The target is bacterial ribosome-binding factor A.

Target sequence: METTRQNKISRLLQKELSDIFLAETRKTHGIIVSVSVVRVSPDLSTAKAYLSIFPPEKGAEMIANINANAKTIRYELSQRVRYQLRKTPELSFFLDDSLDYIENIDALLKK

Starting nanobody, numbered sequentially along its chain: QWQLVESGGGLVQAGGSLRLSCTASGFTFSDYRMGWYRQTAGNEREWVAFISIRGYPVYADSVEGRFTISRDNAKNTVYLQMNSLKPEDTAVYYCAAILTLLYSPEEGAYWGQGTPVTVSS

Predicted structure:
Amino acid sequence: METTRQNKISRLLQKELSDIFLAETRKTHGIIVSVSVVRVSPDLSTAKAYLSIFPPEKGAEMIANINANAKTIRYELSQRVRYQLRKTPELSFFLDDSLDYIENIDALLKK
Amino acid sequence: QWQLVESGGGLVQAGGSLRLSCTASGFTFSDYRMGWYRQTAGNEREWVAFISIRGYPVYADSVEGRFTISRDNAKNTVYLQMNSLKPEDTAVYYCAAILTLLYSPEEGAYWGQGTPVTVSS
Repeated sequence: METTRQNKISRLLQKELSDIFLAETRKTHGIIVSVSVVRVSPDLSTAKAYLSIFPPEKGAEMIANINANAKTIRYELSQRVRYQLRKTPELSFFLDDSLDYIENIDALLKK
Repeated sequence: QWQLVESGGGLVQAGGSLRLSCTASGFTFSDYRMGWYRQTAGNEREWVAFISIRGYPVYADSVEGRFTISRDNAKNTVYLQMNSLKPEDTAVYYCAAILTLLYSPEEGAYWGQGTPVTVSS
């Protein structure tokens, strides 16, 4: 059962990680990465981030690359949250391959 | 044309120090994260250190406390100060301009040609 503090930290990390990945996707061509959910451990030491990646065929490769860069991403996150958190959780990234995310991307591209 | 030129490598005794430099040209240096990687024969390149656009350093566990990365945007140069060197630090050291964290280092970074470092026991 997640506490109120875990939920607040999860929402904060989701927002700030989303901003980080938005900035990274602007440096690519045709790649979209969104953060579906972040789950923080009860002791607040670790966090799992679930990512939706377009195009979906690049998902596995990109998750591996993102995890290889997890220390660097954690640093970027820590600068954004330094006034809310004393220590930034260690990050692990997982693919979220929900069909709803893929359908939303298709809808956005058709407009 | 983008160029990254490493210098400062050489032979040093264990416990000694070296300072590596990497001078950039052909792009706006201050817009990019910079990193140092190293490679031994037959192995993949290993990340050593990263420095943010704003100058904040991050280190691999194996070098933290011994190595210091810094940047001088006025000189288009990133540095790696290596202290308390061990024979295990022997490698070719590569400078990198980090283009994006979404790709592999080979695809997401622009690389220098490397400078060899040998640490004798």

All structures and binding effects here are computed predictions, not measurements.

## Trial 1: positions 101 and 102

Replacing L with S at position 101 and L with D at position 102 is predicted to be strongly affinity-reducing. In the binder's CDR3, L101 lies against target E24, N69 and T72, while L102 nestles among target F21, E24, T25, V33, M62 and I66. The variant has no reliable placement. Putting a charge in that largely hydrophobic pocket is probably costly, but the two replacements cannot be judged separately. The start remains the working design.

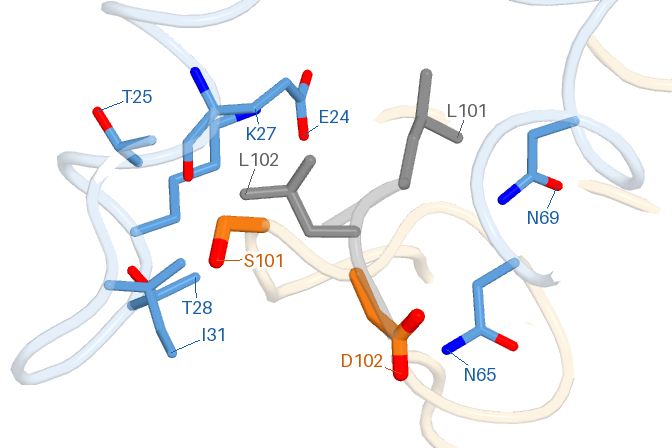
L to S at 101 and L to D at 102, overlaid on the earlier pose near target E24, T25, N65 and N69, with old side chains gray, new ones orange and target residues blue. Dashes in these pictures mark polar contacts in a single prediction; the text follows the consensus of the predictions, so the two can differ.

## Trial 2: position 101

For this binder, L to K at position 101 is expected to hinder binding severely. Leucine offers a compact nonpolar surface to target E24, N69 and T72. Lysine could in principle pair with E24, yet no convincing complex emerges, suggesting that fit matters more here than charge. Leucine stays.

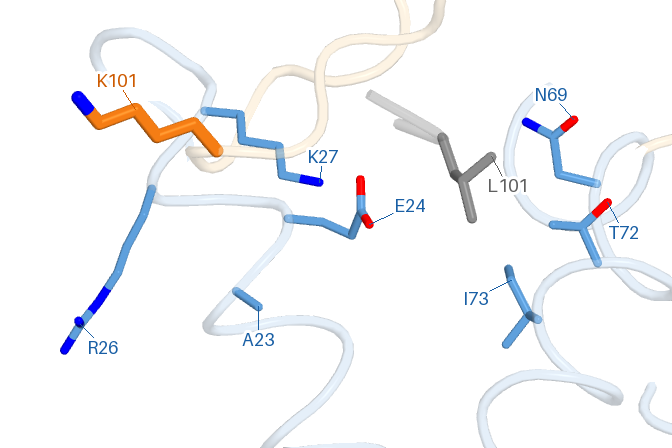
L to K at 101, overlaid on the earlier pose near target E24, K27, N69 and T72.

## Trial 3: position 99

Changing L to Y at position 99 is a predicted regression from the working design and is dropped. This CDR3 leucine only grazes target K27, and the tyrosine variant cannot be placed with confidence. So slight a contact does not explain the loss.

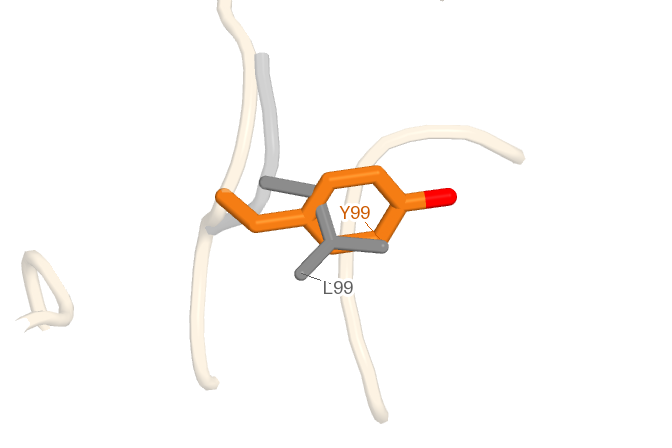
L to Y at 99, with no target residue near enough to draw.

## Trial 4: positions 50 and 100

Computed affinity after F to R at position 50 and T to Y at position 100 stands far below that of the working design. Binder F50, in CDR2, rests on target T72, while binder T100 hydrogen-bonds to target E24 and touches K27. The variant's pose is uncertain. Either the added charge or the loss of threonine's small hydrogen-bonding side chain could be responsible, and neither replacement is kept.

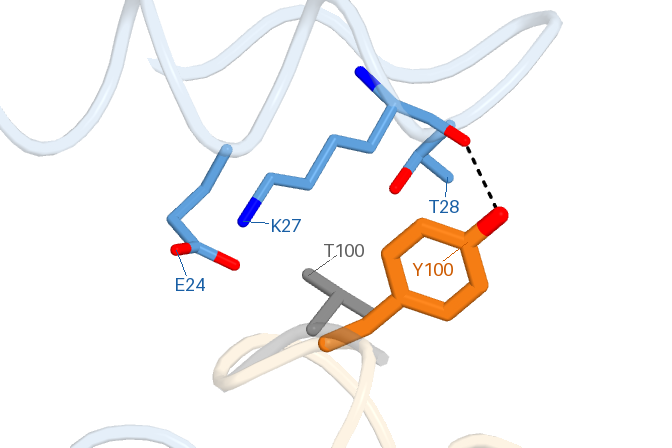
T to Y at 100, beside target E24, K27 and T28.

## Trial 5: position 104

With S to T at position 104, the modelled grip on the target is looser than before. The CDR3 serine just brushes target N65. Threonine adds only a methyl group, yet leaves the binding mode unresolved, and the contacts offer no clear reason. Serine stays.

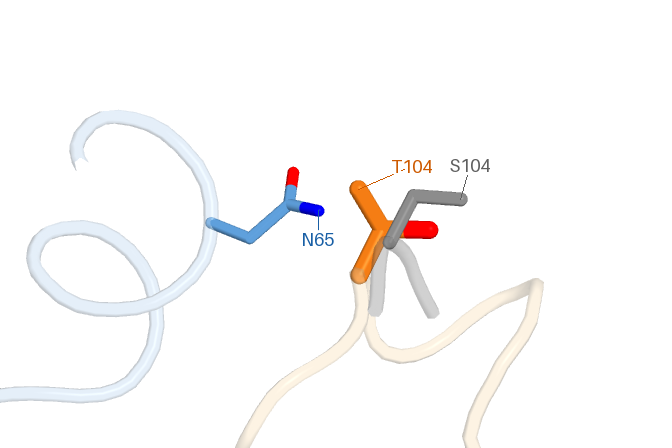
S to T at 104, beside target N65.

## Trial 6: position 56

By the model's reckoning, Y to F at position 56 gives about as good a binder as the working design. Both rings sit against target Y75, so the hydroxyl of this CDR2 tyrosine appears dispensable. The working design is unchanged.

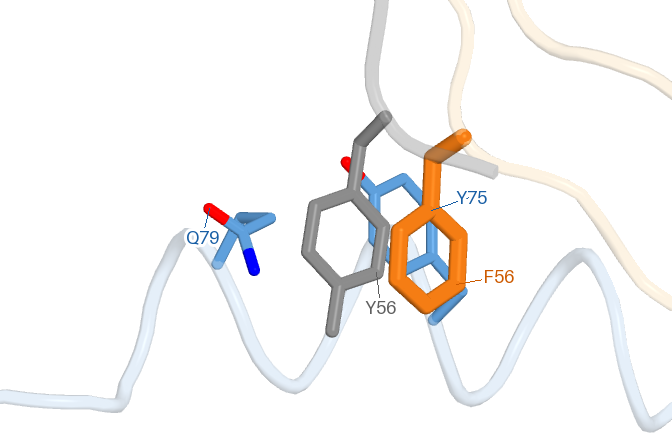
Y to F at 56, beside target Y75 and Q79.

## Trial 7: position 50

The replacement F to P at position 50 is predicted to be affinity-enhancing. Phenylalanine presses against target T72, whereas proline hardly reaches it, so direct contact does not explain the gain. A smaller, more rigid residue may let the binder settle differently: binder V58 now meets target K71 instead of Y75. P50 enters the working design.

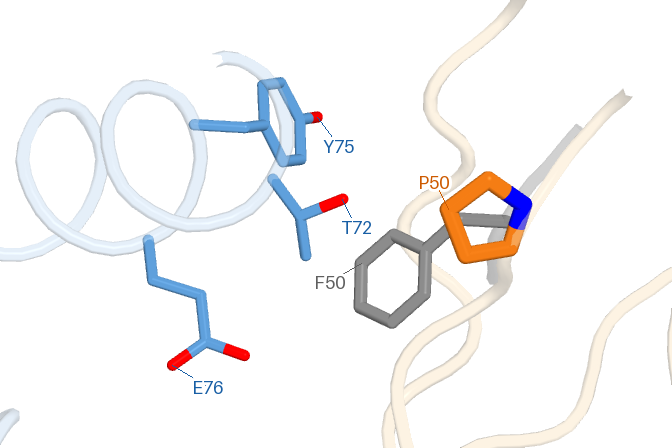
F to P at 50, beside target T72, Y75 and E76.

## Trial 8: position 102

Changing L to G at position 102 is expected to hinder binding greatly. Glycine has no side chain to put among target F21, V33, M62 and I66, and no dependable pose results. It could still form leucine's backbone hydrogen bond to target N65, so lost hydrophobic burial, perhaps with added loop flexibility, is the likely cause. Leucine is retained.

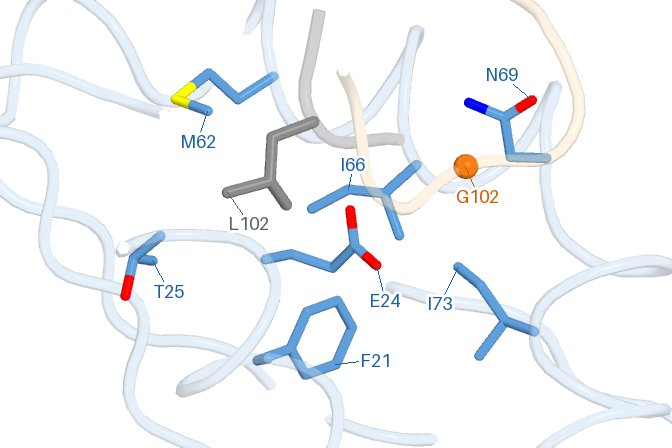
L to G at 102, overlaid on the earlier pose near target F21, M62 and I66.

## Trial 9: positions 58 and 102

Together, V to Y at position 58 and L to V at position 102 mark a large predicted regression. Binder V58 leans on target K71, and binder L102 occupies the hydrophobic pocket. The variant finds no clear placement. Tyrosine may be too bulky at the first site, or valine too short at the second. Both are discarded.

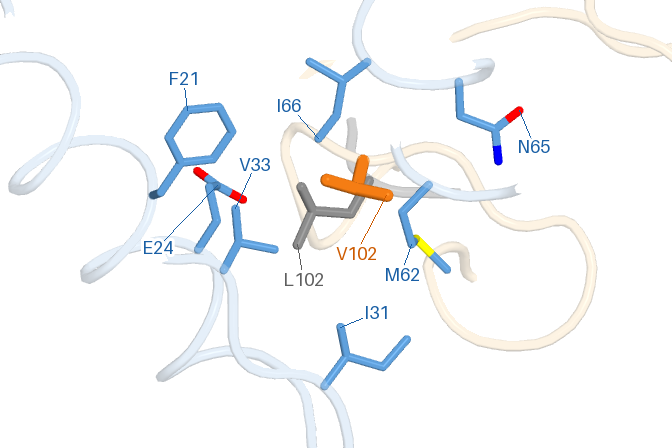
L to V at 102, among target F21, V33, M62 and I66.

## Trial 10: positions 101 and 103

Predicted affinity after L to T at position 101 and Y to M at position 103 falls far below that of the working design. Beforehand, binder L101 contacts target E24, N69 and T72, and binder Y103 covers target T28 and M62. The new contacts cannot be assigned reliably. The loss echoes earlier replacements of L101, although methionine may contribute, and neither is carried forward.

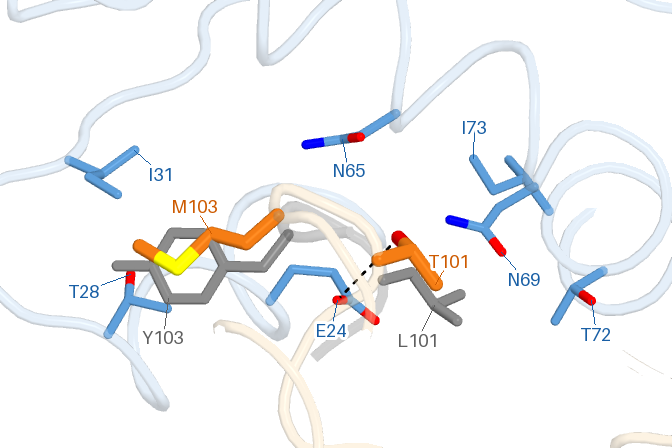
L to T at 101 and Y to M at 103, near target E24, T28, N69 and T72.

## Trial 11: positions 57 and 102

With P to E at position 57 and L to Q at position 102, the computed grip is much looser. Binder P57 has no consistent target contact, though it may shape CDR2. Glutamine approaches leucine in size but would bring a polar amide among target F21, M62 and I66. That mismatch is a plausible cause, but the replacements are paired and the pose is uncertain. Both are dropped.

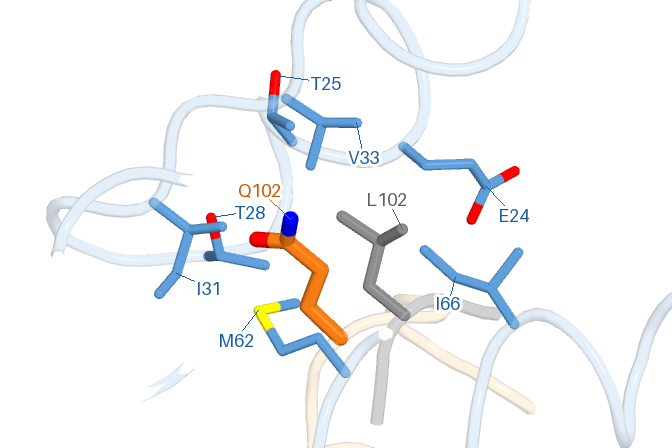
L to Q at 102, overlaid on the earlier pose near target V33, M62 and I66.

## Trial 12: position 103

The model rates the variant with Y to F at position 103 about level with the working design. Phenylalanine keeps the contact with target T28 but loses the one with M62, suggesting that neither that contact nor the hydroxyl adds much. The replacement is not adopted.

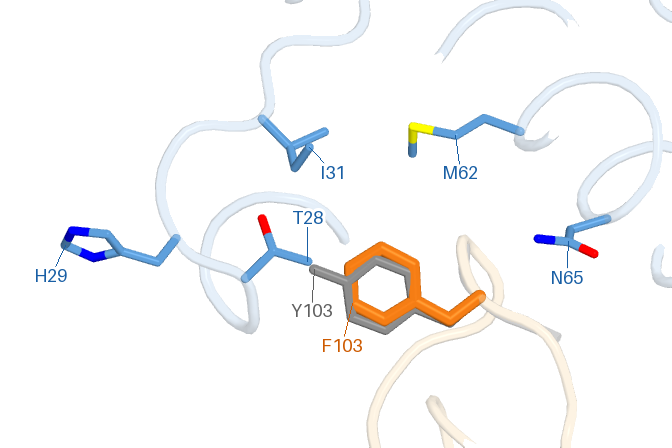
Y to F at 103, near target T28, I31 and M62.

## Trial 13: position 58

The prediction classes V to L at position 58 as strongly affinity-reducing. Valine rests against target K71, while the leucine variant lacks a credible pose. Both are hydrophobic, so shape probably matters: valine branches at the beta carbon, next to the backbone, and leucine one carbon farther out. The working design keeps valine.

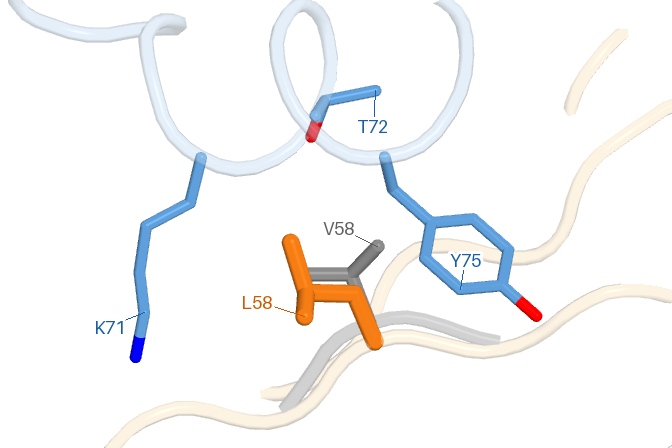
V to L at 58, overlaid on the earlier pose near target K71, T72 and Y75.

## Trial 14: position 103

For this binder, Y to L at position 103 is predicted to help binding. The ring's packing against target T28 and M62 gives way to light touches on T28, I31 and N65. These contacts alone do not account for the gain, though a smaller nonpolar group may fit the pocket's rim more easily. L103 joins P50 in the working design.

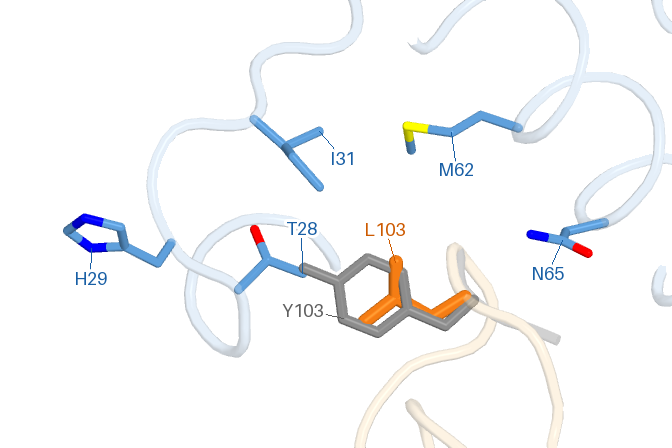
Y to L at 103, near target T28, I31, M62 and N65.

## Trial 15: positions 32 and 104

Combining Y to W at position 32 with S to I at position 104 is a computed step back. In CDR1, tryptophan skims target K27 where tyrosine has no stable contact. Isoleucine packs against target E61 and N65, and binder L99 against target K27.

Meanwhile, binder R33 escapes the like charge of target K27 but loses its salt bridge to target E76, and binder L102 loses its backbone hydrogen bond to target N65. These polar losses may outweigh the extra packing. Neither replacement is kept.

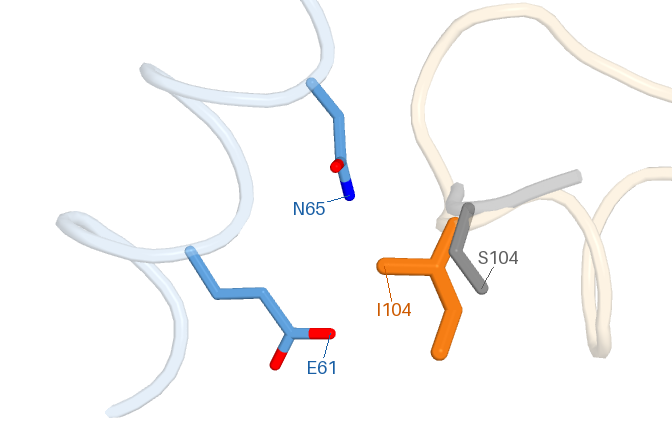
S to I at 104, beside target E61 and N65.

## Trial 16: position 100

Expected affinity after T to V at position 100 stands far below that of the working design. Threonine hydrogen-bonds to both the side chain and backbone of target E24 and lies against T28. Valine has nearly the same shape but no hydroxyl, and yields no trustworthy pose. This points to the hydrogen bonds as threonine's main contribution, and T100 stays.

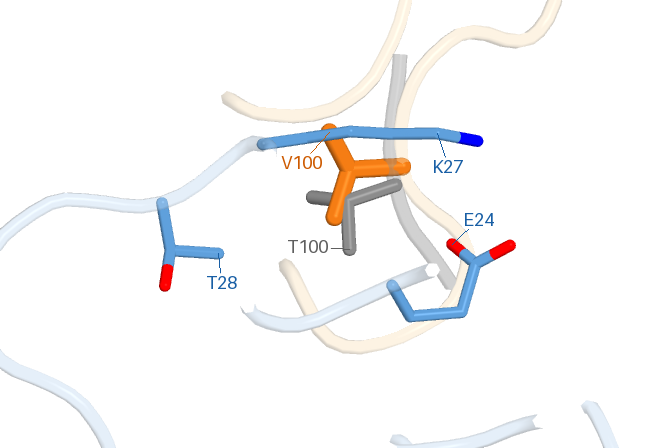
T to V at 100, beside target E24, K27 and T28.

## Trial 17: positions 56 and 58

With Y to D at position 56 and V to I at position 58, the predicted grip is tighter than before. Aspartate preserves the packing against target Y75 and adds a hydrogen bond to it, and binder S52 regains its own bond to Y75. Isoleucine keeps valine's beta branch while extending the contact from target K71 to T72 and Y75. The credit cannot be divided, and both enter the working design.

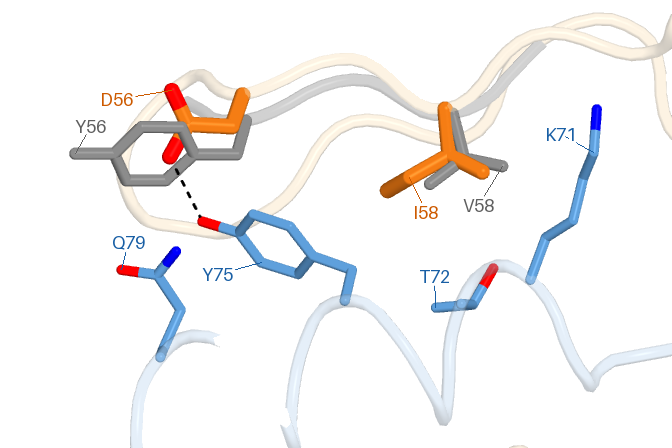
Y to D at 56 and V to I at 58, near target K71, T72, Y75 and Q79.

## Trial 18: position 58

By the model's reckoning, I to M at position 58 makes a much weaker binder. Isoleucine spans target K71, T72 and Y75, whereas the methionine variant has no well-defined placement. Like leucine, methionine lacks a beta branch, which supports the inference that this site prefers bulk near the backbone. Isoleucine is retained.

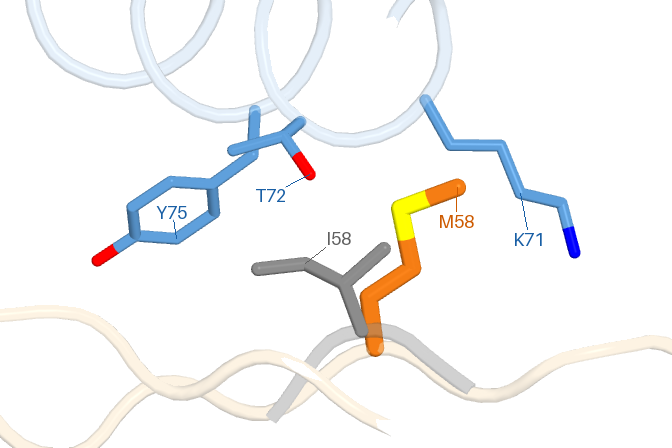
I to M at 58, overlaid on the earlier pose near target K71, T72 and Y75.

## Trial 19: position 103

The replacement L to S at position 103 is predicted to be sharply affinity-reducing. Leucine makes only glancing contact with target I31, N65 and N69, too little to explain the loss, and the serine variant's pose is unresolved. Since tyrosine, phenylalanine and leucine are all accommodated, the position may need a sizeable nonpolar surface. Leucine stays.

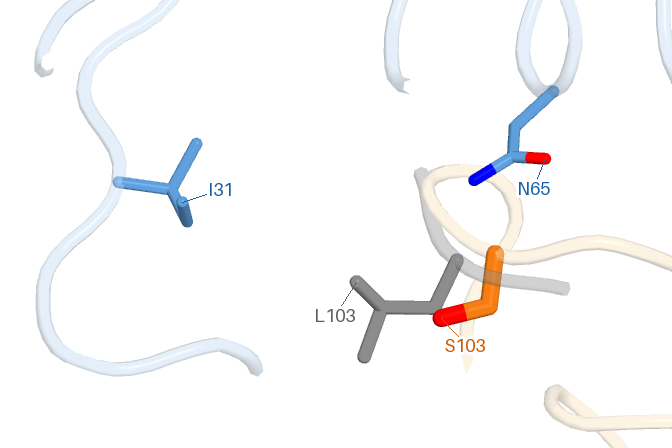
L to S at 103, beside target I31 and N65.

## The resulting design

The best design in the series carries F to P at position 50, Y to D at position 56, V to I at position 58 and Y to L at position 103. Its predicted binding is far better than that of the start, with moderate confidence in the modelled interface.

Final sequence: QWQLVESGGGLVQAGGSLRLSCTASGFTFSDYRMGWYRQTAGNEREWVAPISIRGDPIYADSVEGRFTISRDNAKNTVYLQMNSLKPEDTAVYYCAAILTLLLSPEEGAYWGQGTPVTVSS

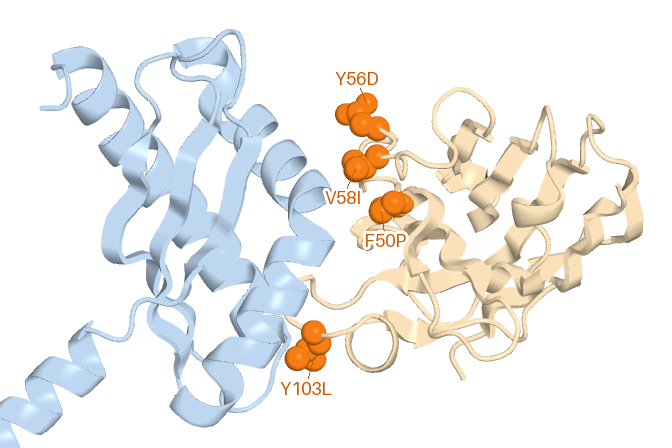
The whole final complex, with the target pale blue, the binder pale orange and side chains that differ from the start as orange spheres.

## What this target wants from a binder

The predictions favor a CDR3 built around three residues: T100 offers a hydroxyl to target E24, L101 lies against target E24, N69 and T72, and L102 fills the pocket lined by target F21, V33, M62 and I66. At neighboring position 103, leucine is preferred and aromatic rings are tolerated.

In CDR2, they favor proline over phenylalanine at 50 and a beta-branched hydrophobic residue at 58, with the best result from I58 together with D56, which hydrogen-bonds to target Y75. Salt bridges from binder R33 to target E24 and E76, and from binder D61 to target K71, also support the modelled interface, though no trial replaces these residues.

The predictions argue against removing the hydroxyl at 100, or placing lysine at 101, serine at 103, or leucine or methionine at 58. Smaller or polar residues at 102 also fare badly, although only glycine is tested alone. Added bulk at peripheral positions 99 and 104 lowers predicted binding too, so more contact is not in itself a sign of a better design.